The binder covers a surface of dynein light chain roadblock where a helix runs beside the exposed edge of a β-sheet. The edge offers backbone hydrogen bonds, and the groove between it and the helix offers nonpolar side chains.

Target: MSEVEETLKRIGSHKGVIGIIVVNQEGIPIRTTLDNSTTVQYAGLIHQLTAKARSTVRDIDPQNDLTFLRIRSKKHEIMVAPEKEYMLIVIQNPGIAERSS

Starting minibinder, 94 residues: MRRRRFRVLDRSSLPREEAERIGRVLAENLADLIEALGFAEDAVVASKKPEDGLPINVILKVKDGKLLAIFTDEESEEELSEEEIEELFEELEQ

Predicted complex (target, then binder):
């Protein structure tokens, strides 16, 4: 739908955003701004991480649910936002984009 | 045998028995998380009940194959300083 595409364009226009991936509940990419090889690698890794995190959160308290996952490395920051039917994955540079406003 | 050095730190207001249970759950799940996080230096896992529940947030720090997991039931503005984190990792060396 065009609403999802508009949201992806808006997020992708932020400085420092390298890529955006939308996956379904099975971890299959349904939208991406990255090449296919990179998309598959991130989607698979993030799907596994999210599944483990959600299971861990629910083992702590079954009433809890995962709301947000952030993964940071020297080169990237990956933000994961679970939604009802899909999961949004945003990959960005840590702290570089602020300087080029 | 693969033994990973890790520590679970409780910064919650939960009763002792519940905090110990949560620590065991984190310890049992962290080996898989560490393998998946091989490229990461830290991660935040945020959760909470939808309405009036207490949040359970887990902060993961990875350094030199060691893992520090900190859990809290508040969204704290205070974080451990880099010095405190290094001290905790050095304690794991022992």
């Amino acid at each position: 739908m065009s609403e999802v595409e508009e949201t992806l364009k808006r997020i992708g226009s932020h400085k420092g955003v390298i890529g955006i991936i939308v996956v379904n509940q099975e971890g299959i990419p349904i939208r991406t701004t990255l090449d296919n090889s990179t998309t598959v690698q991130y989607a698979g890794l993030i799907h596994q991480l999210t599944a483990k995190a959600r299971s861990t959160v629910r083992d702590i308290d079954p009433q809890n649910d995962l709301t947000f996952l952030r993964i940071r490395s020297k080169k990237h920051e990956i933000m994961v936002a679970p939604e009802k039917e899909y999961m949004l994955i945003v990959i960005q540079n840590p702290g570089i984009a602020e300087r080029s406003s | 045998m693969r033994r990973r050095r890790f520590r679970v730190l409780d910064r919650s207001s939960l009763p002792r028995e519940e905090a110990e249970r949560i620590g065991r759950v984190l310890a049992e799940n962290l080996a898989d998380l560490i393998e998946a996080l091989g490229f990461a230096e830290d991660a935040v896992v945020a959760s909470k009940k939808p309405e009036d529940g207490l949040p359970i947030n887990v902060i993961l720090k990875v350094k030199d194959g060691k893992l520090l997991a900190i859990f809290t039931d508040e969204e704290s503005e205070e974080e451990l300083s880099e010095e405190e984190i290094e001290e905790l990792f050095e304690e794991l060396e022992q």

The binder lays its first helix along the target's helix and pairs its second strand with the sheet edge. All structures and effects here are computed predictions, with no binding measurements behind them. Each mutant is compared with the current lead, initially the starting design. Residues belong to the binder unless marked as the target's.

Q: Loop residue F39 rests against target S73 and I78, while A40 grazes target I71, R72 and S73. What does F39L/A40Y do?

A: It is predicted to impair binding, and no reliable pose emerges. Losing one ring or crowding the loop with another could be responsible.

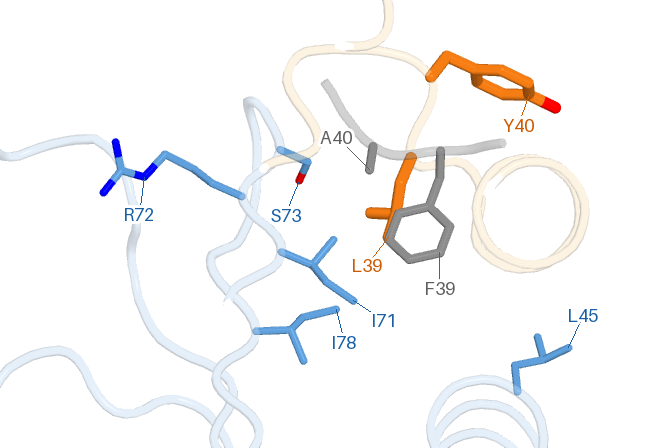
F39L/A40Y near target I71, S73 and I78, with old side chains gray, new ones orange and target residues blue. Throughout, dashed lines are the polar contacts of just the one model drawn; a bond that most other predictions lack is treated as absent in the text.

Q: V45, on the pairing strand, only just reaches target V57, L66, F68 and L69. How does V45K fare?

A: Predicted affinity falls sharply, and the binder's placement becomes uncertain. Burying a charge among these nonpolar residues is probably costly.

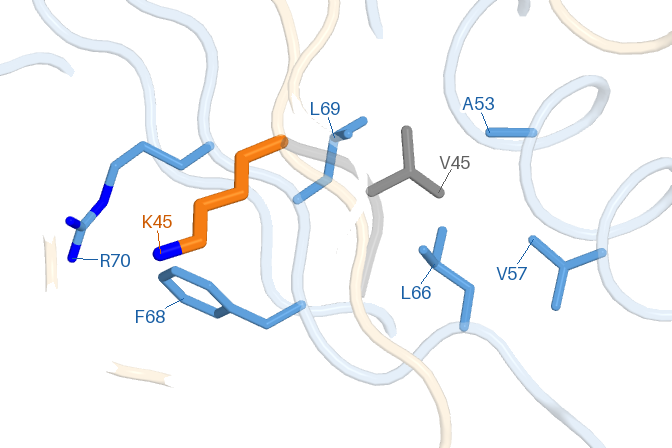
V45K among target V57, L66 and L69.

Q: Strand residue E41 pairs its backbone with target R72 and leans on target K74; I56, on the third strand, brushes target N64. What follows from E41F/I56H?

A: The mutant is predicted to bind worse. No dependable pose is available, though phenylalanine may suit the basic surroundings less well than glutamate.

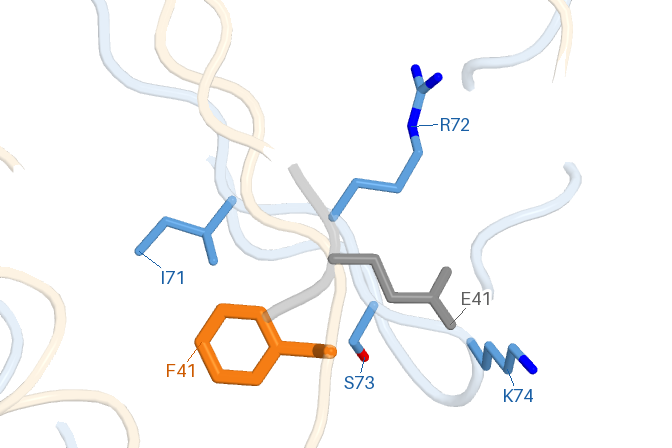
E41F beside target R72 and K74.

Q: K48 ends the pairing strand, hydrogen-bonded backbone to backbone with target D65. What about K48M?

A: The modelled interaction gets much weaker, leaving the pose unresolved. Methionine could make the same backbone bond, so that contact does not explain the loss.

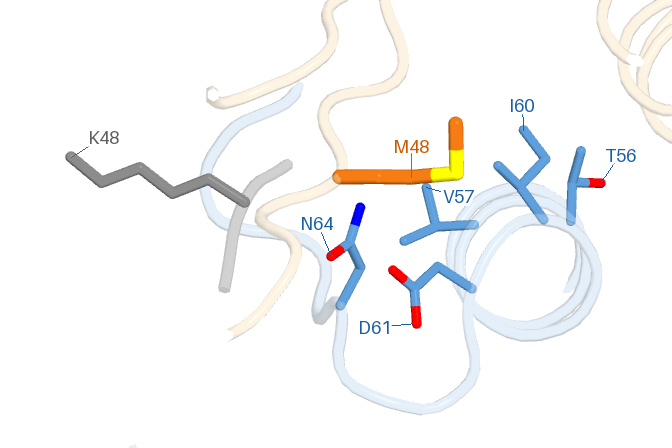
K48M, overlaid on the lead's pose, near target V57, D61 and N64.

Q: Helix residue N29 sits against target T56, and A40 has only a glancing contact with the sheet edge. What is the effect of N29T/A40M?

A: The predicted effect is negative, with no trustworthy pose. Threonine's β-branch may unsettle the helix, or methionine may crowd the loop.

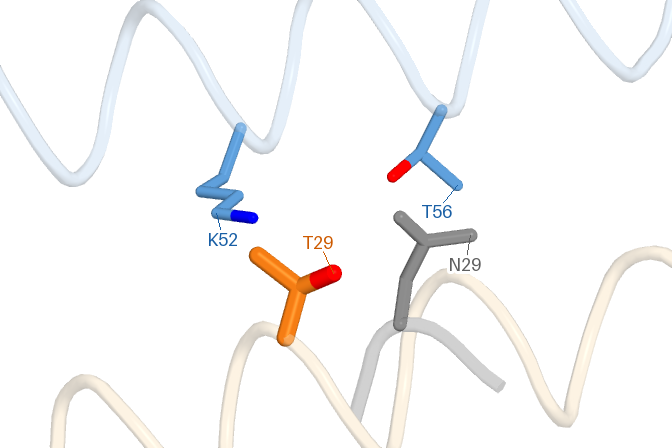
N29T, overlaid on the lead's pose, near target K52 and T56.

Q: Strand residue D42 pairs with and lies against target R72, while K48 bonds to target D65. Does D42E/K48Y matter?

A: Predicted affinity stays about level. E42 hardly reaches target R72 and backbone bonds to target D65, T67 and R72 disappear, but Y48 meets target V57 and N64. The ring's packing may offset the lost pairing.

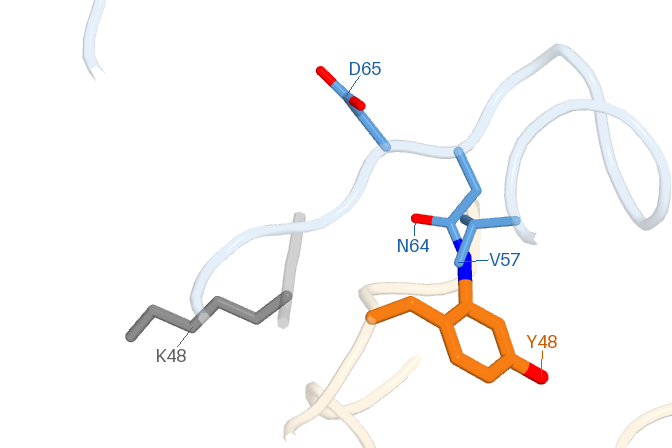
K48Y near target V57, N64 and D65, with the old binder overlaid on the new pose.

Q: In the first helix, I22 touches target I60 and L37 touches target I71. What happens with the isomer swaps I22L/L37I?

A: They are predicted to impair binding, and the docking becomes unclear. Size and hydrophobicity are conserved, so shape probably matters at one or both sites.

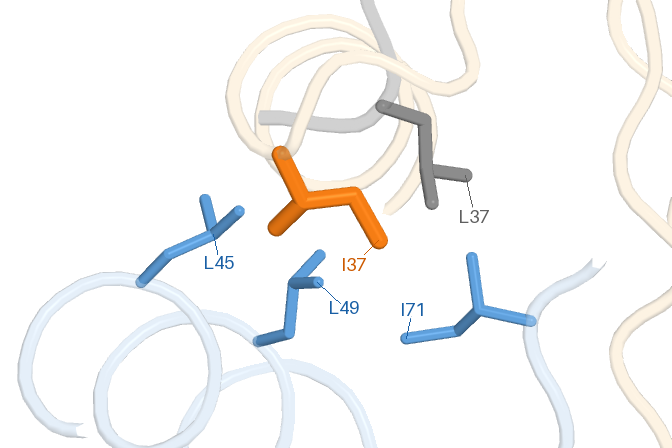
L37I, overlaid on the lead's pose, near target L45, L49 and I71.

Q: V45 skims the groove, while A46 bonds to the backbone of target T67 and F68 and rests on the latter. What does V45L/A46Q do?

A: Predicted affinity rises, and this becomes the current lead. L45 settles against target A53, L66 and L69, while Q46 keeps alanine's contacts. Leucine plausibly fills the groove better, although neither mutation is tested alone.

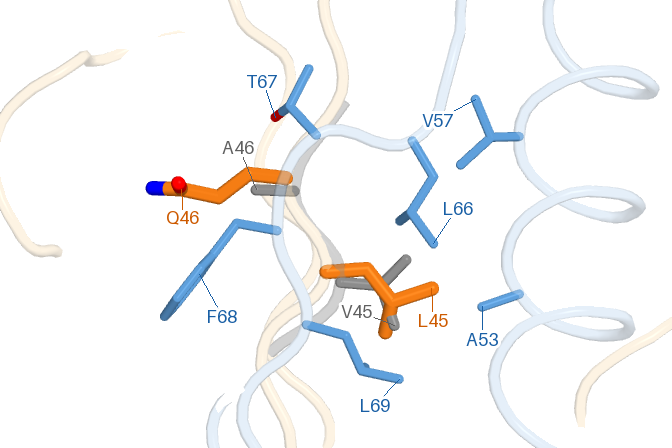
V45L/A46Q with target A53, L66, T67, F68 and L69.

Q: In this lead, F39 contacts target S73, and D42 forms salt bridges with target R70 and R72. How does F39S/D42E compare?

A: The modelled interaction gets weaker. S39 makes only faint contact, and E42 keeps the bridge to target R72 but loses target R70. Either loss could contribute.

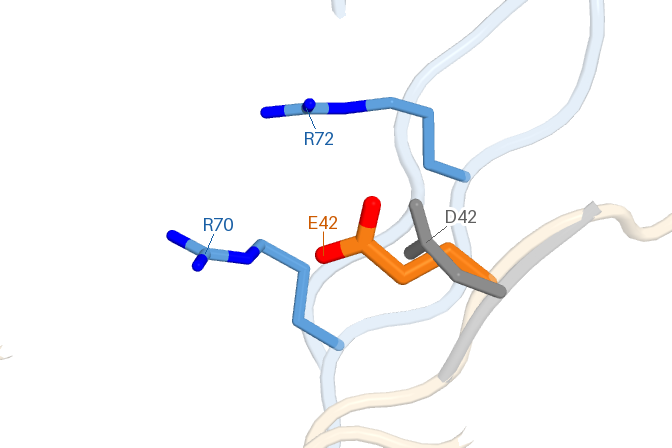
D42E beside target R70 and R72.

Q: Q46 pairs with target T67 and F68, and K48 with target D65. What comes of Q46A/K48P?

A: The predicted effect is strongly negative, and no pose can be trusted. Alanine pairs normally at 46 in the starting design, so suspicion falls on proline, which lacks an amide hydrogen and distorts strands.

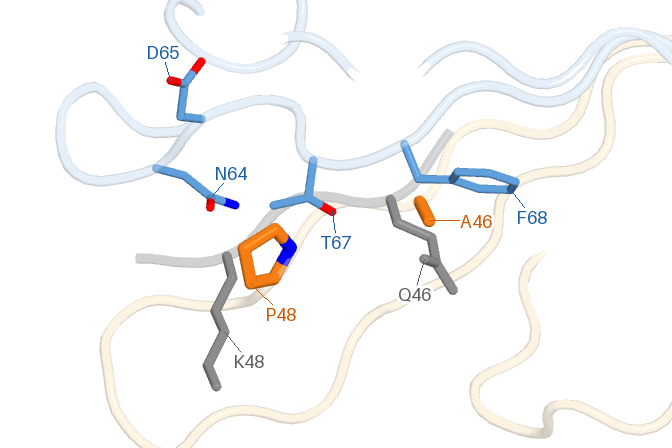
Q46A/K48P along target D65, T67 and F68.

Q: Helix residue R21 hydrogen-bonds to the backbone of target I60. What does R21V change?

A: This mutant is predicted to bind worse. V21 has no lasting target contact, and packing shifts along the helix. Valine's inability to replace arginine's hydrogen bond is a likely cause.

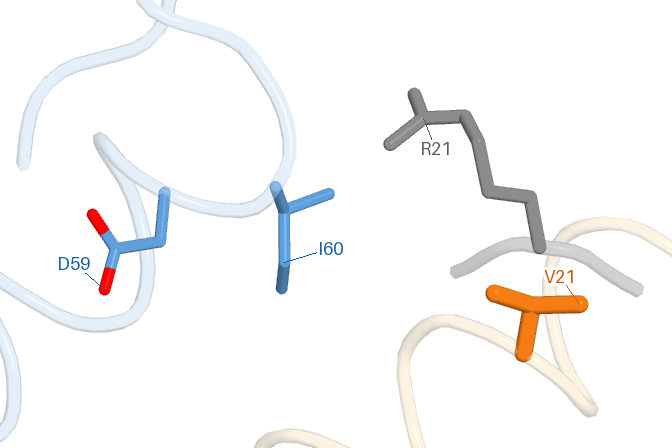
R21V near target D59 and I60.

Q: N29 hydrogen-bonds to target K52 and touches target T56; L33, a turn along, also meets target K52. What about N29Q/L33Y?

A: Predicted binding is essentially unchanged. Q29 retains only target T56, while Y33 reaches target Q48 and K52. Gains and losses along the helix seem to cancel.

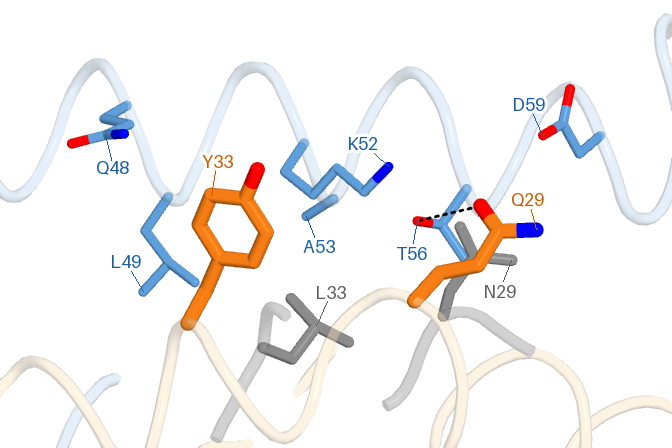
N29Q/L33Y facing target Q48, K52 and T56.

Q: R21 bonds to target I60, and E41 contacts target R72 and K74. How does R21K/E41N fare?

A: Predicted affinity falls. Neither new residue holds a steady contact. Lysine may lack arginine's reach, and asparagine gives up a negative charge in a basic region.

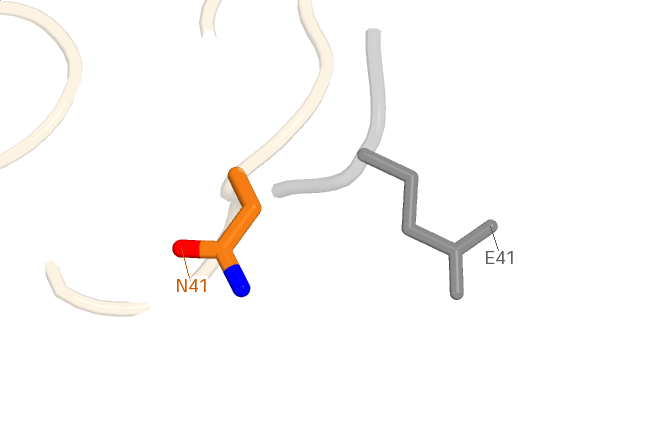
E41N, with the old binder overlaid on the new pose and no target residue near enough to draw.

Q: I22 lies against target I60. What is the effect of I22E?

A: It is predicted to impair binding severely, leaving no well-defined pose. A carboxylate probably makes a poor partner for that isoleucine, especially with target D59 nearby.

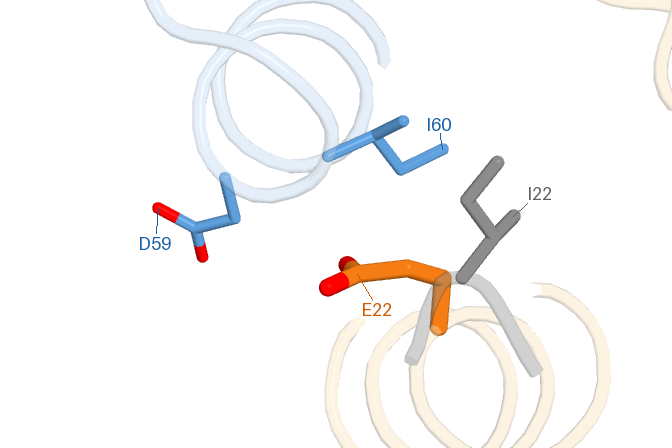
I22E, overlaid on the lead's pose, near target D59 and I60.

Q: F39 rests on target S73, while A40 scarcely reaches target I71. What follows from F39T/A40I?

A: The modelled interaction weakens. I40 packs against target I71, but T39 makes little contact, and the binder shifts, with R21 and V25 losing target I60. Extra bulk at 40 may displace the binder, although the lost ring could also matter.

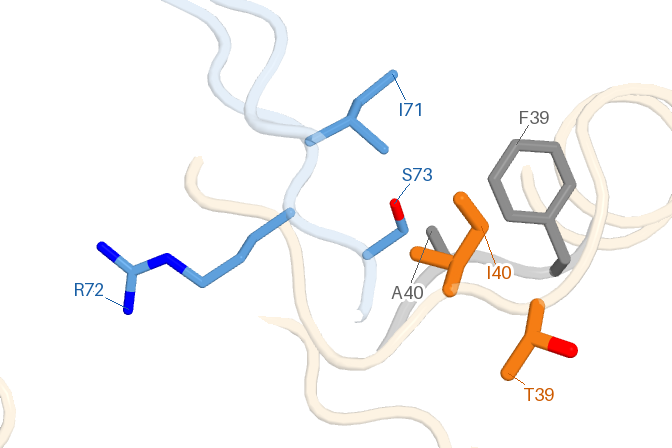
F39T/A40I beside target I71, R72 and S73.

Q: Strand residue A43 touches target I71. What does A43V do?

A: It is predicted to improve binding and joins V45L/A46Q in the current lead. V43 still meets target I71, while L30 gains target K52 and A53 and L33 gains target L49, as some other helix contacts lapse. Valine favors strands and may fill this space more snugly.

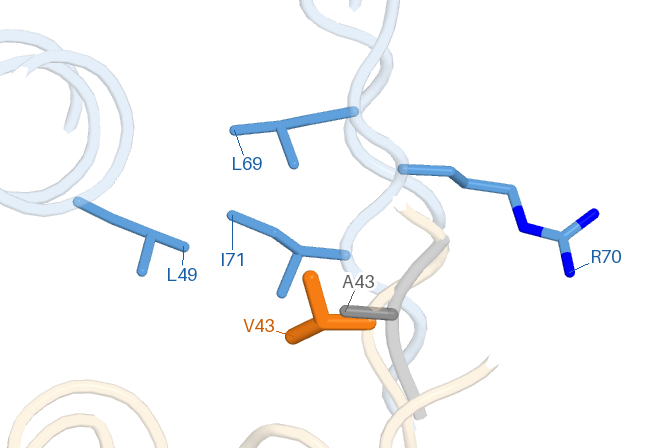
A43V near target L49, L69 and I71.

Q: D42 forms a salt bridge with target R72. Loop residue K49 forms another with target D61 and touches target Q63 and N64. How does D42Y/K49A compare?

A: The predicted effect is positive, and both mutations are carried forward. Both bridges vanish, yet Y42 keeps its backbone bond and packing with target R72, and A49 touches target N64. An aromatic ring may suit arginine's flat, charged end, but the two mutations' contributions cannot be separated.

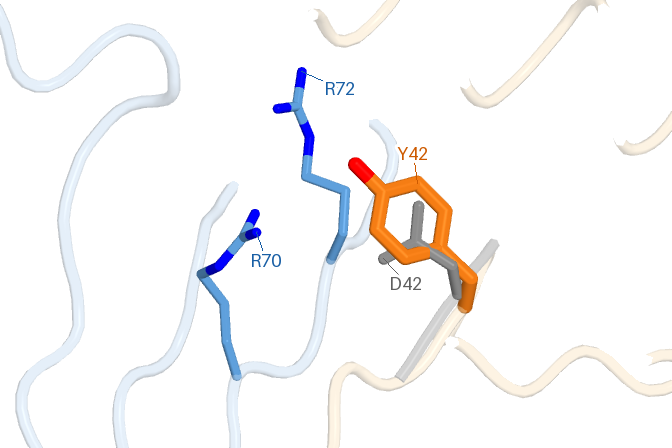
D42Y beside target R70 and R72.

Q: F39 now contacts target S73 and I78. What happens with F39I?

A: Predicted affinity hardly moves, so the lead keeps F39. I39 holds target S73 but loses target I78, suggesting that the ring is dispensable here when a bulky nonpolar group remains.

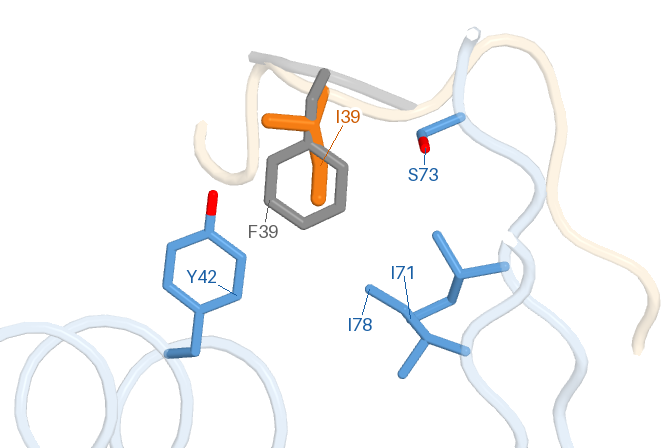
F39I near target I71, S73 and I78.

The best design overall carries D42Y/A43V/V45L/A46Q/K49A and is predicted to bind far better than the start, with a confidently modelled interface.

Final sequence: MRRRRFRVLDRSSLPREEAERIGRVLAENLADLIEALGFAEYVVLQSKAPEDGLPINVILKVKDGKLLAIFTDEESEEELSEEEIEELFEELEQ

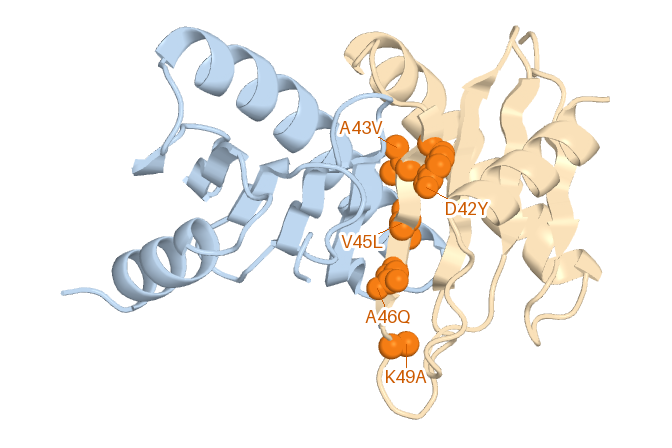
The final complex, with the target pale blue, the binder pale orange and side chains that differ from the start as orange spheres.

For this target, the predictions favor a strand spanning binder positions 41 to 48 that pairs with the sheet edge and fills the groove with nonpolar side chains, valine at 43 and leucine at 45. The latter comes with glutamine at 46. Tyrosine at 42 and alanine at 49 are favored together, so the original salt bridges there appear optional.

On the helix, they favor isoleucine at 22 against target I60, arginine at 21, and leucines at 26, 30, 33 and 37 along the groove, with tyrosine at 33 tolerated alongside glutamine at 29. Phenylalanine or isoleucine suits 39. Alanine at 40 and glutamate at 41 seem worth keeping, though that evidence comes only from double mutants. The predictions most strongly disfavor glutamate at 22, lysine at 45, and methionine or, probably, proline at 48.